Engineer: The target is a plasmid stabilization protein from Cytophagales, with the sequence: MQVYITPRAERNFDSIVDDIKQKWGQKTAKEFIQKVDEIFKLLKNYPLMGQVENNDIRGFQLSRQTRILYRIRDNKIIVLSFFDVRQDPKKKLG

The starting binder is this nanobody, numbered sequentially along its chain: EVQLVESGGGLVQPGRSLTLSCAASGFTTFGLSAGWYRQAPGKQRELVAAISAGGTEYADSVKGRFTISRDNAKNSIYLQMNSLRPEDTALYYCARITRYGGTPEPYYWGQGTQVTVSS

This is the structural model for those sequences.
């Protein structure tokens, strides 16, 4: 099953990476990116591992700070957003 | 360990075509943004083409001649280079990028593949 990223999720990811890079440096940002890649690999093998949150939307806690929202449709995993509490708690709701 | 491995470079005559490939190992997807850069001798590394969920972007010097694509199942990106010119001679790198603020910013690089266009 392939993983697809929405433009919103990509913008979320880019913003988190930039925030980590500014606050903690490029090495820490690269570690976060690698963790996201590993989680995408897990999602390909275990698409149902996230908790159902609303209709066909699932959530997966990537870390204490970051949650991934995704949907499974037409044998595809569609990543809808990333939320990171270090940036803006209200983004998690929206 | 994460590695990006480019292939498909070589020596070609002007006007010919090449296809570059970049395969990623140690992670599963180019589903996030990626791109091709090049560096000619004595010049700075420059963006050639980028691909993201929002579409593709090309340097003005390659528009209409080069096409970037990706295959998430093979964890690979490609650069189709048509109508090659001597000024396209460079070391070509694939990269993982972010696009914060709309500007591509590379954070992983491959080792590069040489493209030489000459008679």
């Amino acid at each position: 099953m392939q993983v697809y990223i929405t433009p919103r999720a990509e913008r979320n990811f880019d913003s988190i990476v930039d925030d980590i890079k500014q606050k903690w440096g490029q090495k820490t940002a690269k570690e976060f990116i690698q963790k996201v890649d590993e989680i995408f690999k897990l999602l390909k093998n275990y698409p149902l591992m996230g908790q159902v949150e609303n209709n066909d939307i699932r959530g997966f806690q990537l870390s204490r700070q970051t949650r991934i929202l995704y949907r499974i449709r037409d044998n595809k995993i569609i990543v809808l957003s990333f939320f990171d509490v270090r940036q803006d708690p209200k983004k998690k709701l929206g | 360990e994460v590695q990006l491995v480019e292939s498909g470079g070589g020596l070609v005559q002007p006007g010919r075509s090449l296809t570059l490939s970049c395969a990623a190992s140690g992670f599963t997807t180019f589903g996030l943004s990626a791109g091709w850069y090049r560096q000619a001798p004595g010049k700075q590394r420059e963006l050639v083409a980028a691909i993201s969920a929002g579409g593709t972007e090309y340097a003005d010097s390659v528009k209409g001649r080069f096409t970037i694509s990706r295959d998430n199942a093979k964890n690979s990106i490609y650069l189709q280079m048509n109508s090659l010119r001597p000024e396209d001679t460079a070391l070509y790198y694939c990269a993982r990028i972010t696009r914060y603020g709309g500007t591509p910013e590379p954070y992983y690089w491959g080792q590069g593949t040489q493209v030489t266009v000459s008679s």

Analyst: Every structure and outcome here comes from computation, and none is measured in an assay.

Engineer: For the first round, would ordering A53→F in CDR2 give me a better binder?

Analyst: No, it is predicted to be a worse one. A53 rests against target P7, and its backbone hydrogen-bonds to target E10. With phenylalanine there is no reliable model of the complex, so it is only an inference that the ring needs too much room. A53 stays.

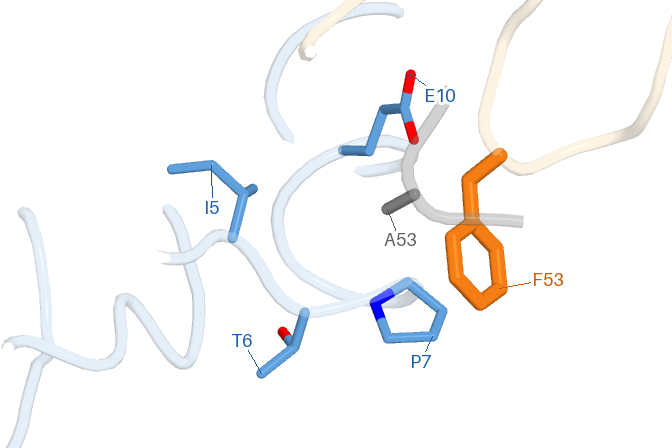
A53→F beside target P7 and E10, with the old side chain gray, the new one orange and target residues blue. Each close-up shows one of several predicted models, with close polar atoms joined by dashes; only those that persist from model to model count as bonds in the text.

Engineer: Does Y108→L in CDR3 strengthen binding?

Analyst: No, predicted binding stays about the same. The tyrosine lies against target I33, while leucine finds no lasting contact, and binder E105 loses its salt bridge to target K21. Neither contact seems essential in this design, but with nothing gained, Y108 remains.

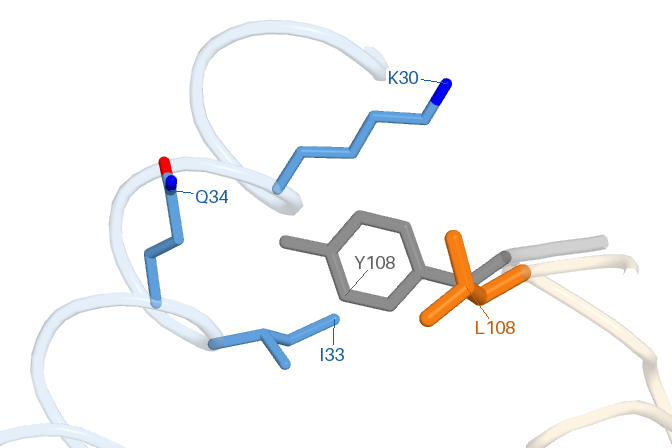
Y108→L with target K30, I33 and Q34.

Engineer: If we make S52→I in CDR2, do we lose affinity?

Analyst: Yes, predicted affinity falls. Serine only grazes target E10, and the isoleucine variant cannot be placed with confidence. A branched, nonpolar side chain may fit poorly beside that acid. We keep serine.

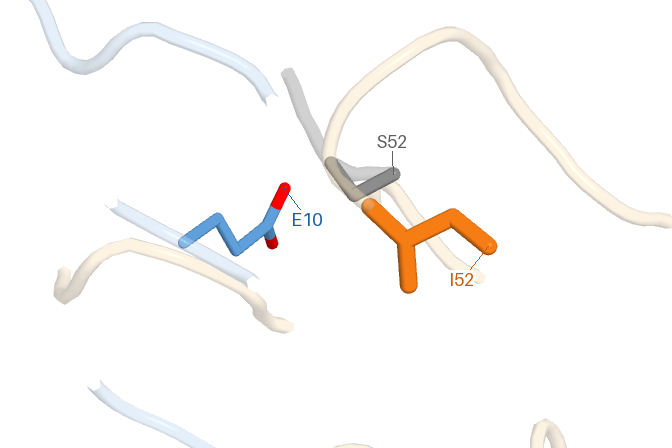
S52→I near target E10, with the variant laid onto the earlier design's pose.

Engineer: What does F27→P in CDR1 do to affinity?

Analyst: It raises the predicted affinity. Phenylalanine leans on target D37, whereas proline meets target E38. Binder T28 also gains a hydrogen bond to target D37, and binder Y100 gains one to target Q22. Proline restricts the backbone, so it may hold CDR1 in a shape that suits this helix. P27 enters the working design.

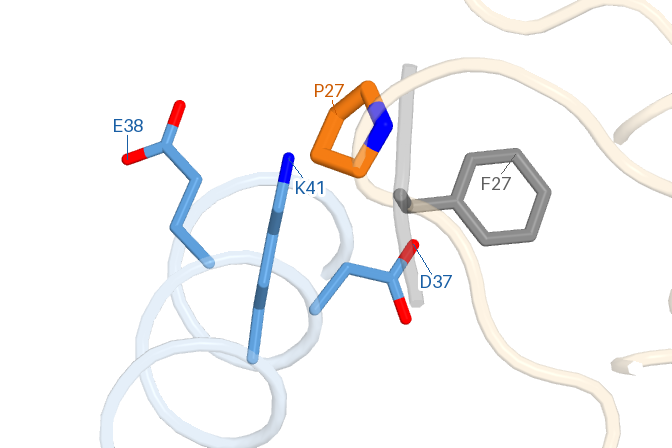
F27→P alongside target D37, E38 and K41.

Engineer: Is this binder improved by L32→F, also in CDR1?

Analyst: It appears so in the prediction. Leucine sits among target I5, F13 and F40, and phenylalanine keeps those contacts while reaching target F82. The larger, flat ring probably fills this hydrophobic patch more completely. Meanwhile, binder Y100 trades its bond to target Q22 for packing against target D14 and S15. F32 is carried forward.

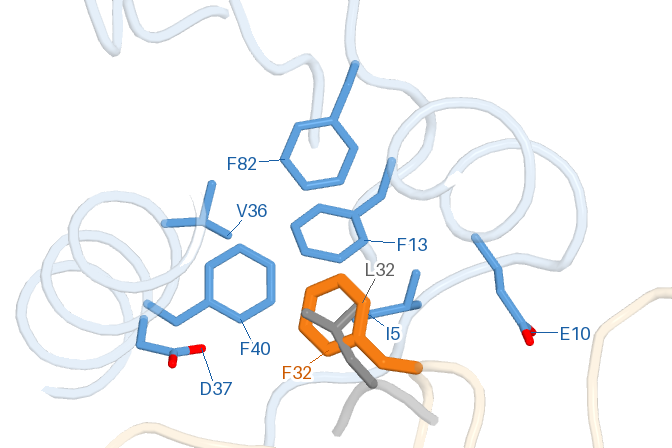
L32→F among target I5, F13, F40 and F82.

Engineer: Suppose the working design acquires S52→N. Which way would binding move?

Analyst: Downward, the prediction suggests. Asparagine brushes target E10 just as lightly as serine does, so the contacts don't explain the drop. Since polar and nonpolar replacements both do worse, size may matter here. S52 stays.

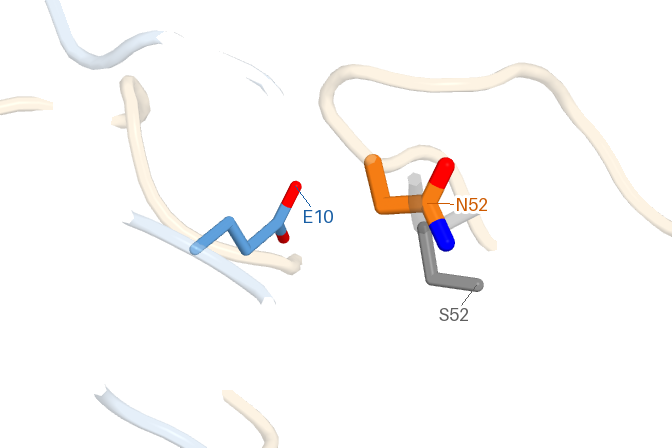
S52→N next to target E10.

Engineer: Would ordering I97→M in CDR3 get me a better binder?

Analyst: No, expect an equivalent one. Isoleucine only skims target D14, and methionine has no consistent partner on the target, so little changes at the interface. The working design keeps I97.

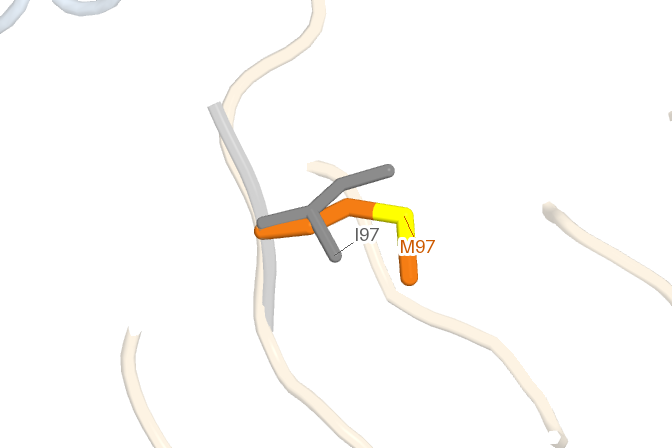
I97→M, with no target residue near enough to draw.

Engineer: Does S52→E strengthen binding?

Analyst: No, modelled binding gets far weaker. In place of serine's faint contact, glutamate puts a negative charge near target E10. Repulsion, added to the extra size, could explain why it does worse than isoleucine or asparagine. Serine is retained.

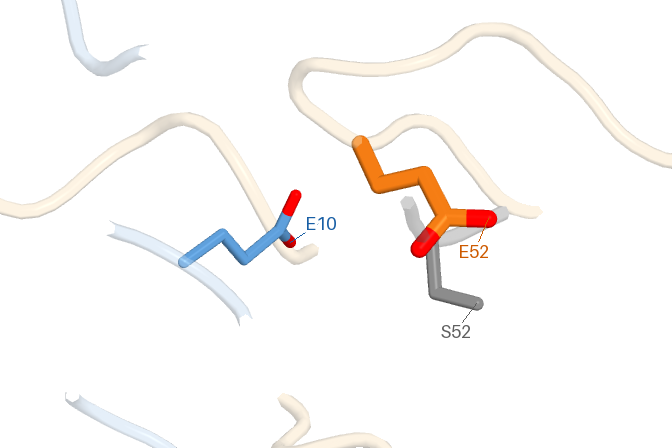
S52→E and target E10.

Engineer: If this round makes T98→D in CDR3, do we lose affinity?

Analyst: Yes, computed affinity falls sharply. Threonine nestles against target D14 and V17. The aspartate variant has no trustworthy pose, but it plausibly brings a like charge to target D14 while removing a methyl group suited to the valine. T98 stays.

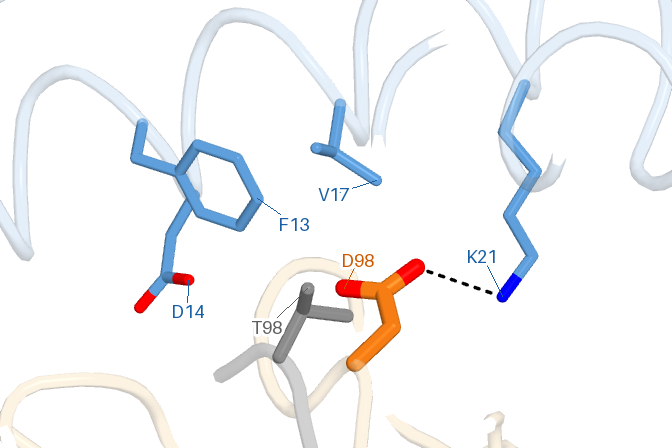
T98→D with target F13, D14, V17 and K21.

Engineer: What does I97→L do to affinity?

Analyst: It reduces the predicted affinity. Isoleucine's marginal contact with target D14 goes, and leucine makes no stable one, though binder T98 picks up target F13. Methionine loses the same contact at no apparent cost, so this drop is unexplained. We keep I97.

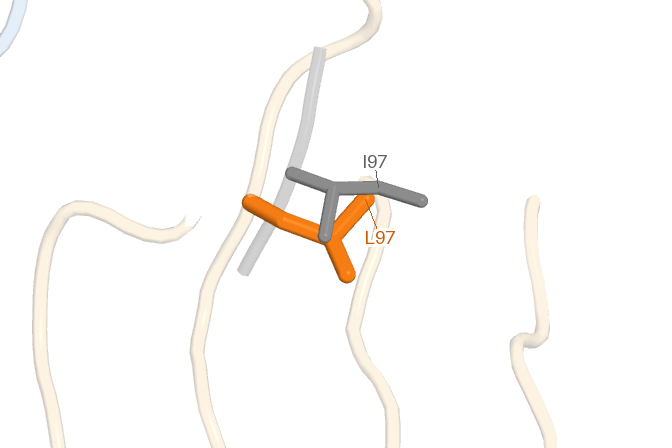
I97→L, with no target residue within drawing distance.

Engineer: Is the binder improved by F32→Y?

Analyst: It appears not; predicted binding worsens greatly. Of phenylalanine's partners, target I5, F13, F40 and F82, tyrosine keeps only I5. Binder A53 also stops packing against target E10, and binder R99 and Y100 lose their respective backbone hydrogen bond and packing with target D14. A hydroxyl is probably hard to bury in this patch and may shift the binder. F32 remains.

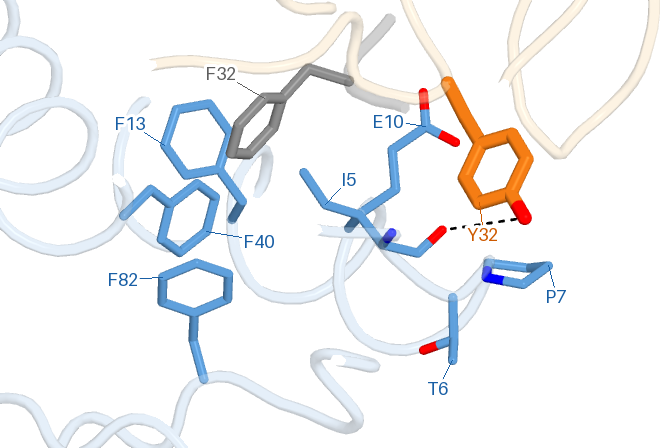
F32→Y amid target I5, E10, F13, F40 and F82.

Engineer: And if the working design took F32→N, where would binding go?

Analyst: Steeply downward, by the prediction. The variant's placement is too uncertain to read contacts from. Small, polar asparagine is presumably a poor substitute for a ring lying against target I5, F13, F40 and F82. The mutation is dropped.

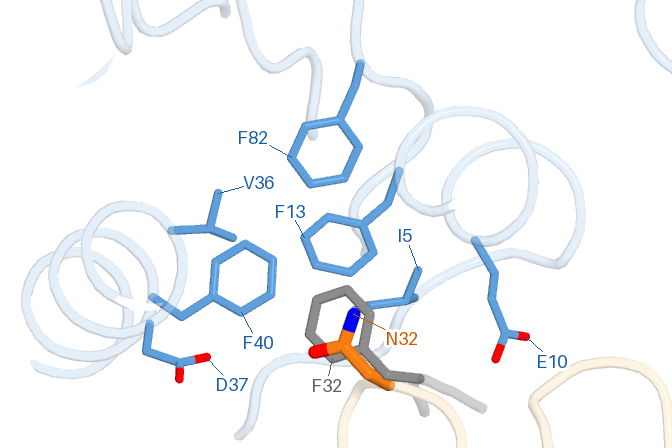
F32→N with target I5, F13, F40 and F82.

Engineer: Would ordering F32→W give me a better binder?

Analyst: No, a much worse one is predicted. Tryptophan still meets target I5, F13 and F40, but exchanges target F82 for V36. That swap alone hardly explains so large a loss; the double ring may be too bulky to seat well. Phenylalanine stays.

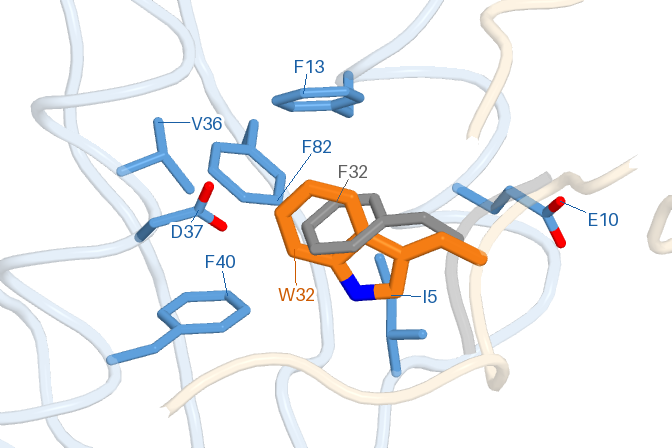
F32→W among target I5, F13, V36, F40 and F82.

Engineer: Does R96→F in CDR3 strengthen binding?

Analyst: No, computed binding is much weaker. Arginine forms a salt bridge with target D37, while phenylalanine has no persistent contact, and binder A53 loses its packing against target E10. The charge pair likely serves as an anchor that a neutral ring cannot replace. R96 is kept.

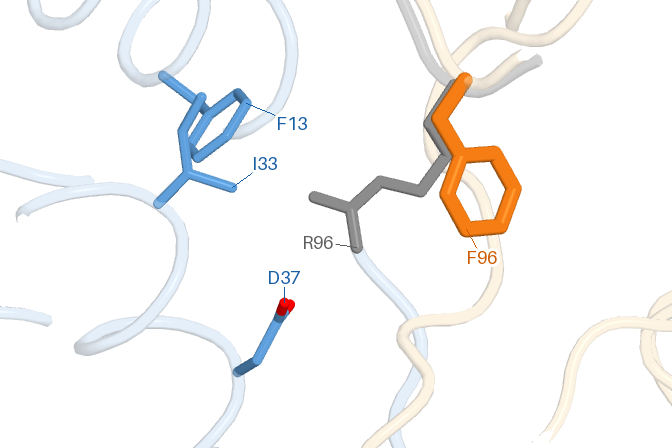
R96→F near target F13, I33 and D37.

Engineer: If we make Y108→R, do we lose affinity?

Analyst: Yes, predicted affinity falls a long way. In the working design, Y108 lies against target I33 and D37 and hydrogen-bonds to the latter. Arginine makes a salt bridge with that aspartate, and binder Y100 gains contact with target K21, but binder T98, R99 and Y100 all lose contacts with target D14. Since leucine is tolerated in the starting design, the trouble may be arginine rearranging CDR3 more than the missing ring. Y108 stays.

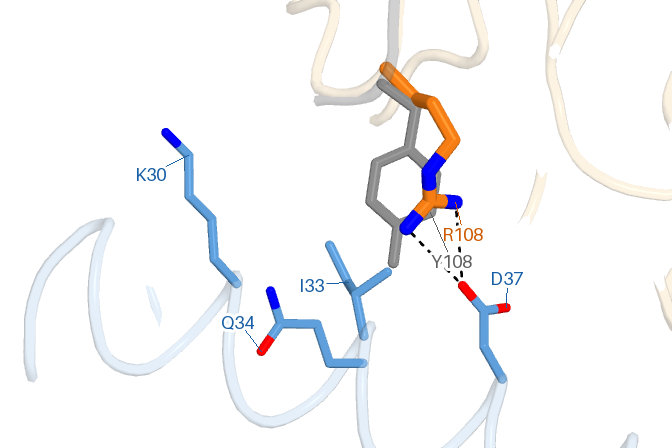
Y108→R beside target K30, I33, Q34 and D37.

Engineer: What does G31→Y in CDR1 do to affinity?

Analyst: It raises the modelled affinity. Glycine scarcely reaches target I5 and E10, whereas tyrosine settles against target V3 and F40, probably extending the hydrophobic contact around binder F32. The backbone of binder G26 gains a hydrogen bond to target K41, although binder P27 loses contact with that lysine and binder Y108 loses its hydrogen bond to target D37. Y31 joins the working design.

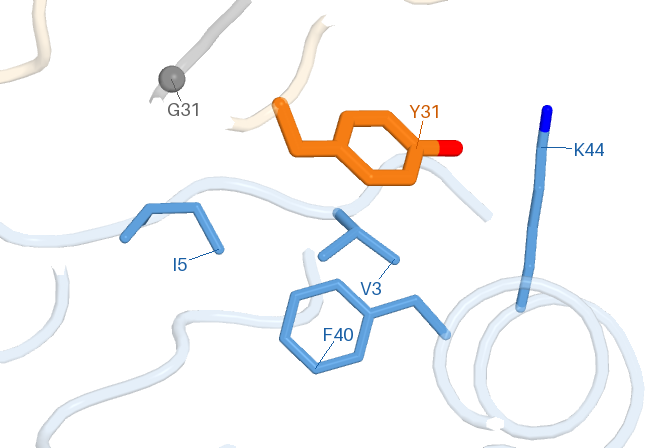
G31→Y with target V3, I5, F40 and K44.

Engineer: Which design is best overall?

Analyst: The one combining F27→P, L32→F and G31→Y. It is predicted to bind far better than the starting nanobody, with moderate confidence in the modelled interface. Its sequence is: EVQLVESGGGLVQPGRSLTLSCAASGPTTFYFSAGWYRQAPGKQRELVAAISAGGTEYADSVKGRFTISRDNAKNSIYLQMNSLRPEDTALYYCARITRYGGTPEPYYWGQGTQVTVSS

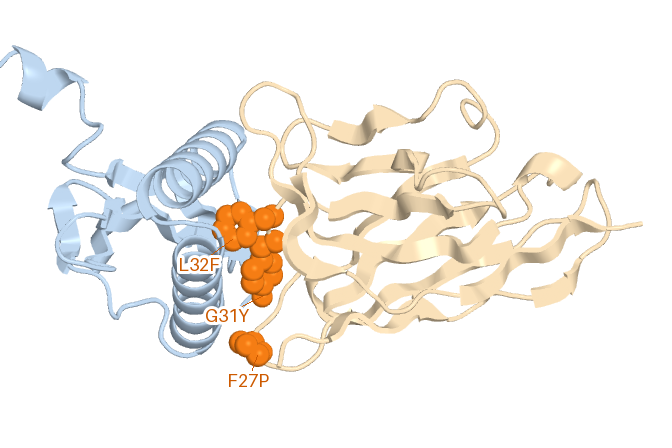
The whole final complex, with the target pale blue, the binder pale orange and the changed side chains P27, Y31 and F32 as orange spheres.

Engineer: So what does this target want from a binder?

Analyst: The predictions favor aromatic side chains in CDR1 covering the target's hydrophobic patch: binder F32 against target I5, F13, V36, F40 and F82, and binder Y31 against target V3 and F40. Position 32 is selective, with phenylalanine ahead of leucine and far ahead of tyrosine, tryptophan or asparagine. Proline is preferred to phenylalanine at binder position 27, beside target E38.

Around that patch, they favor complementing the target's acids. Binder R96 supplies a positive charge for target D37, binder S33 and the backbone of A53 hydrogen-bond to target E10, and binder T98, Y100 and the backbone of R99 gather around target D14.

They favor keeping binder S52 and A53 small and leaving I97 and Y108 in place. They disfavor acids at binder positions 52 and 98, phenylalanine in place of R96, and arginine at 108, where a new salt bridge comes with lost contacts elsewhere in CDR3.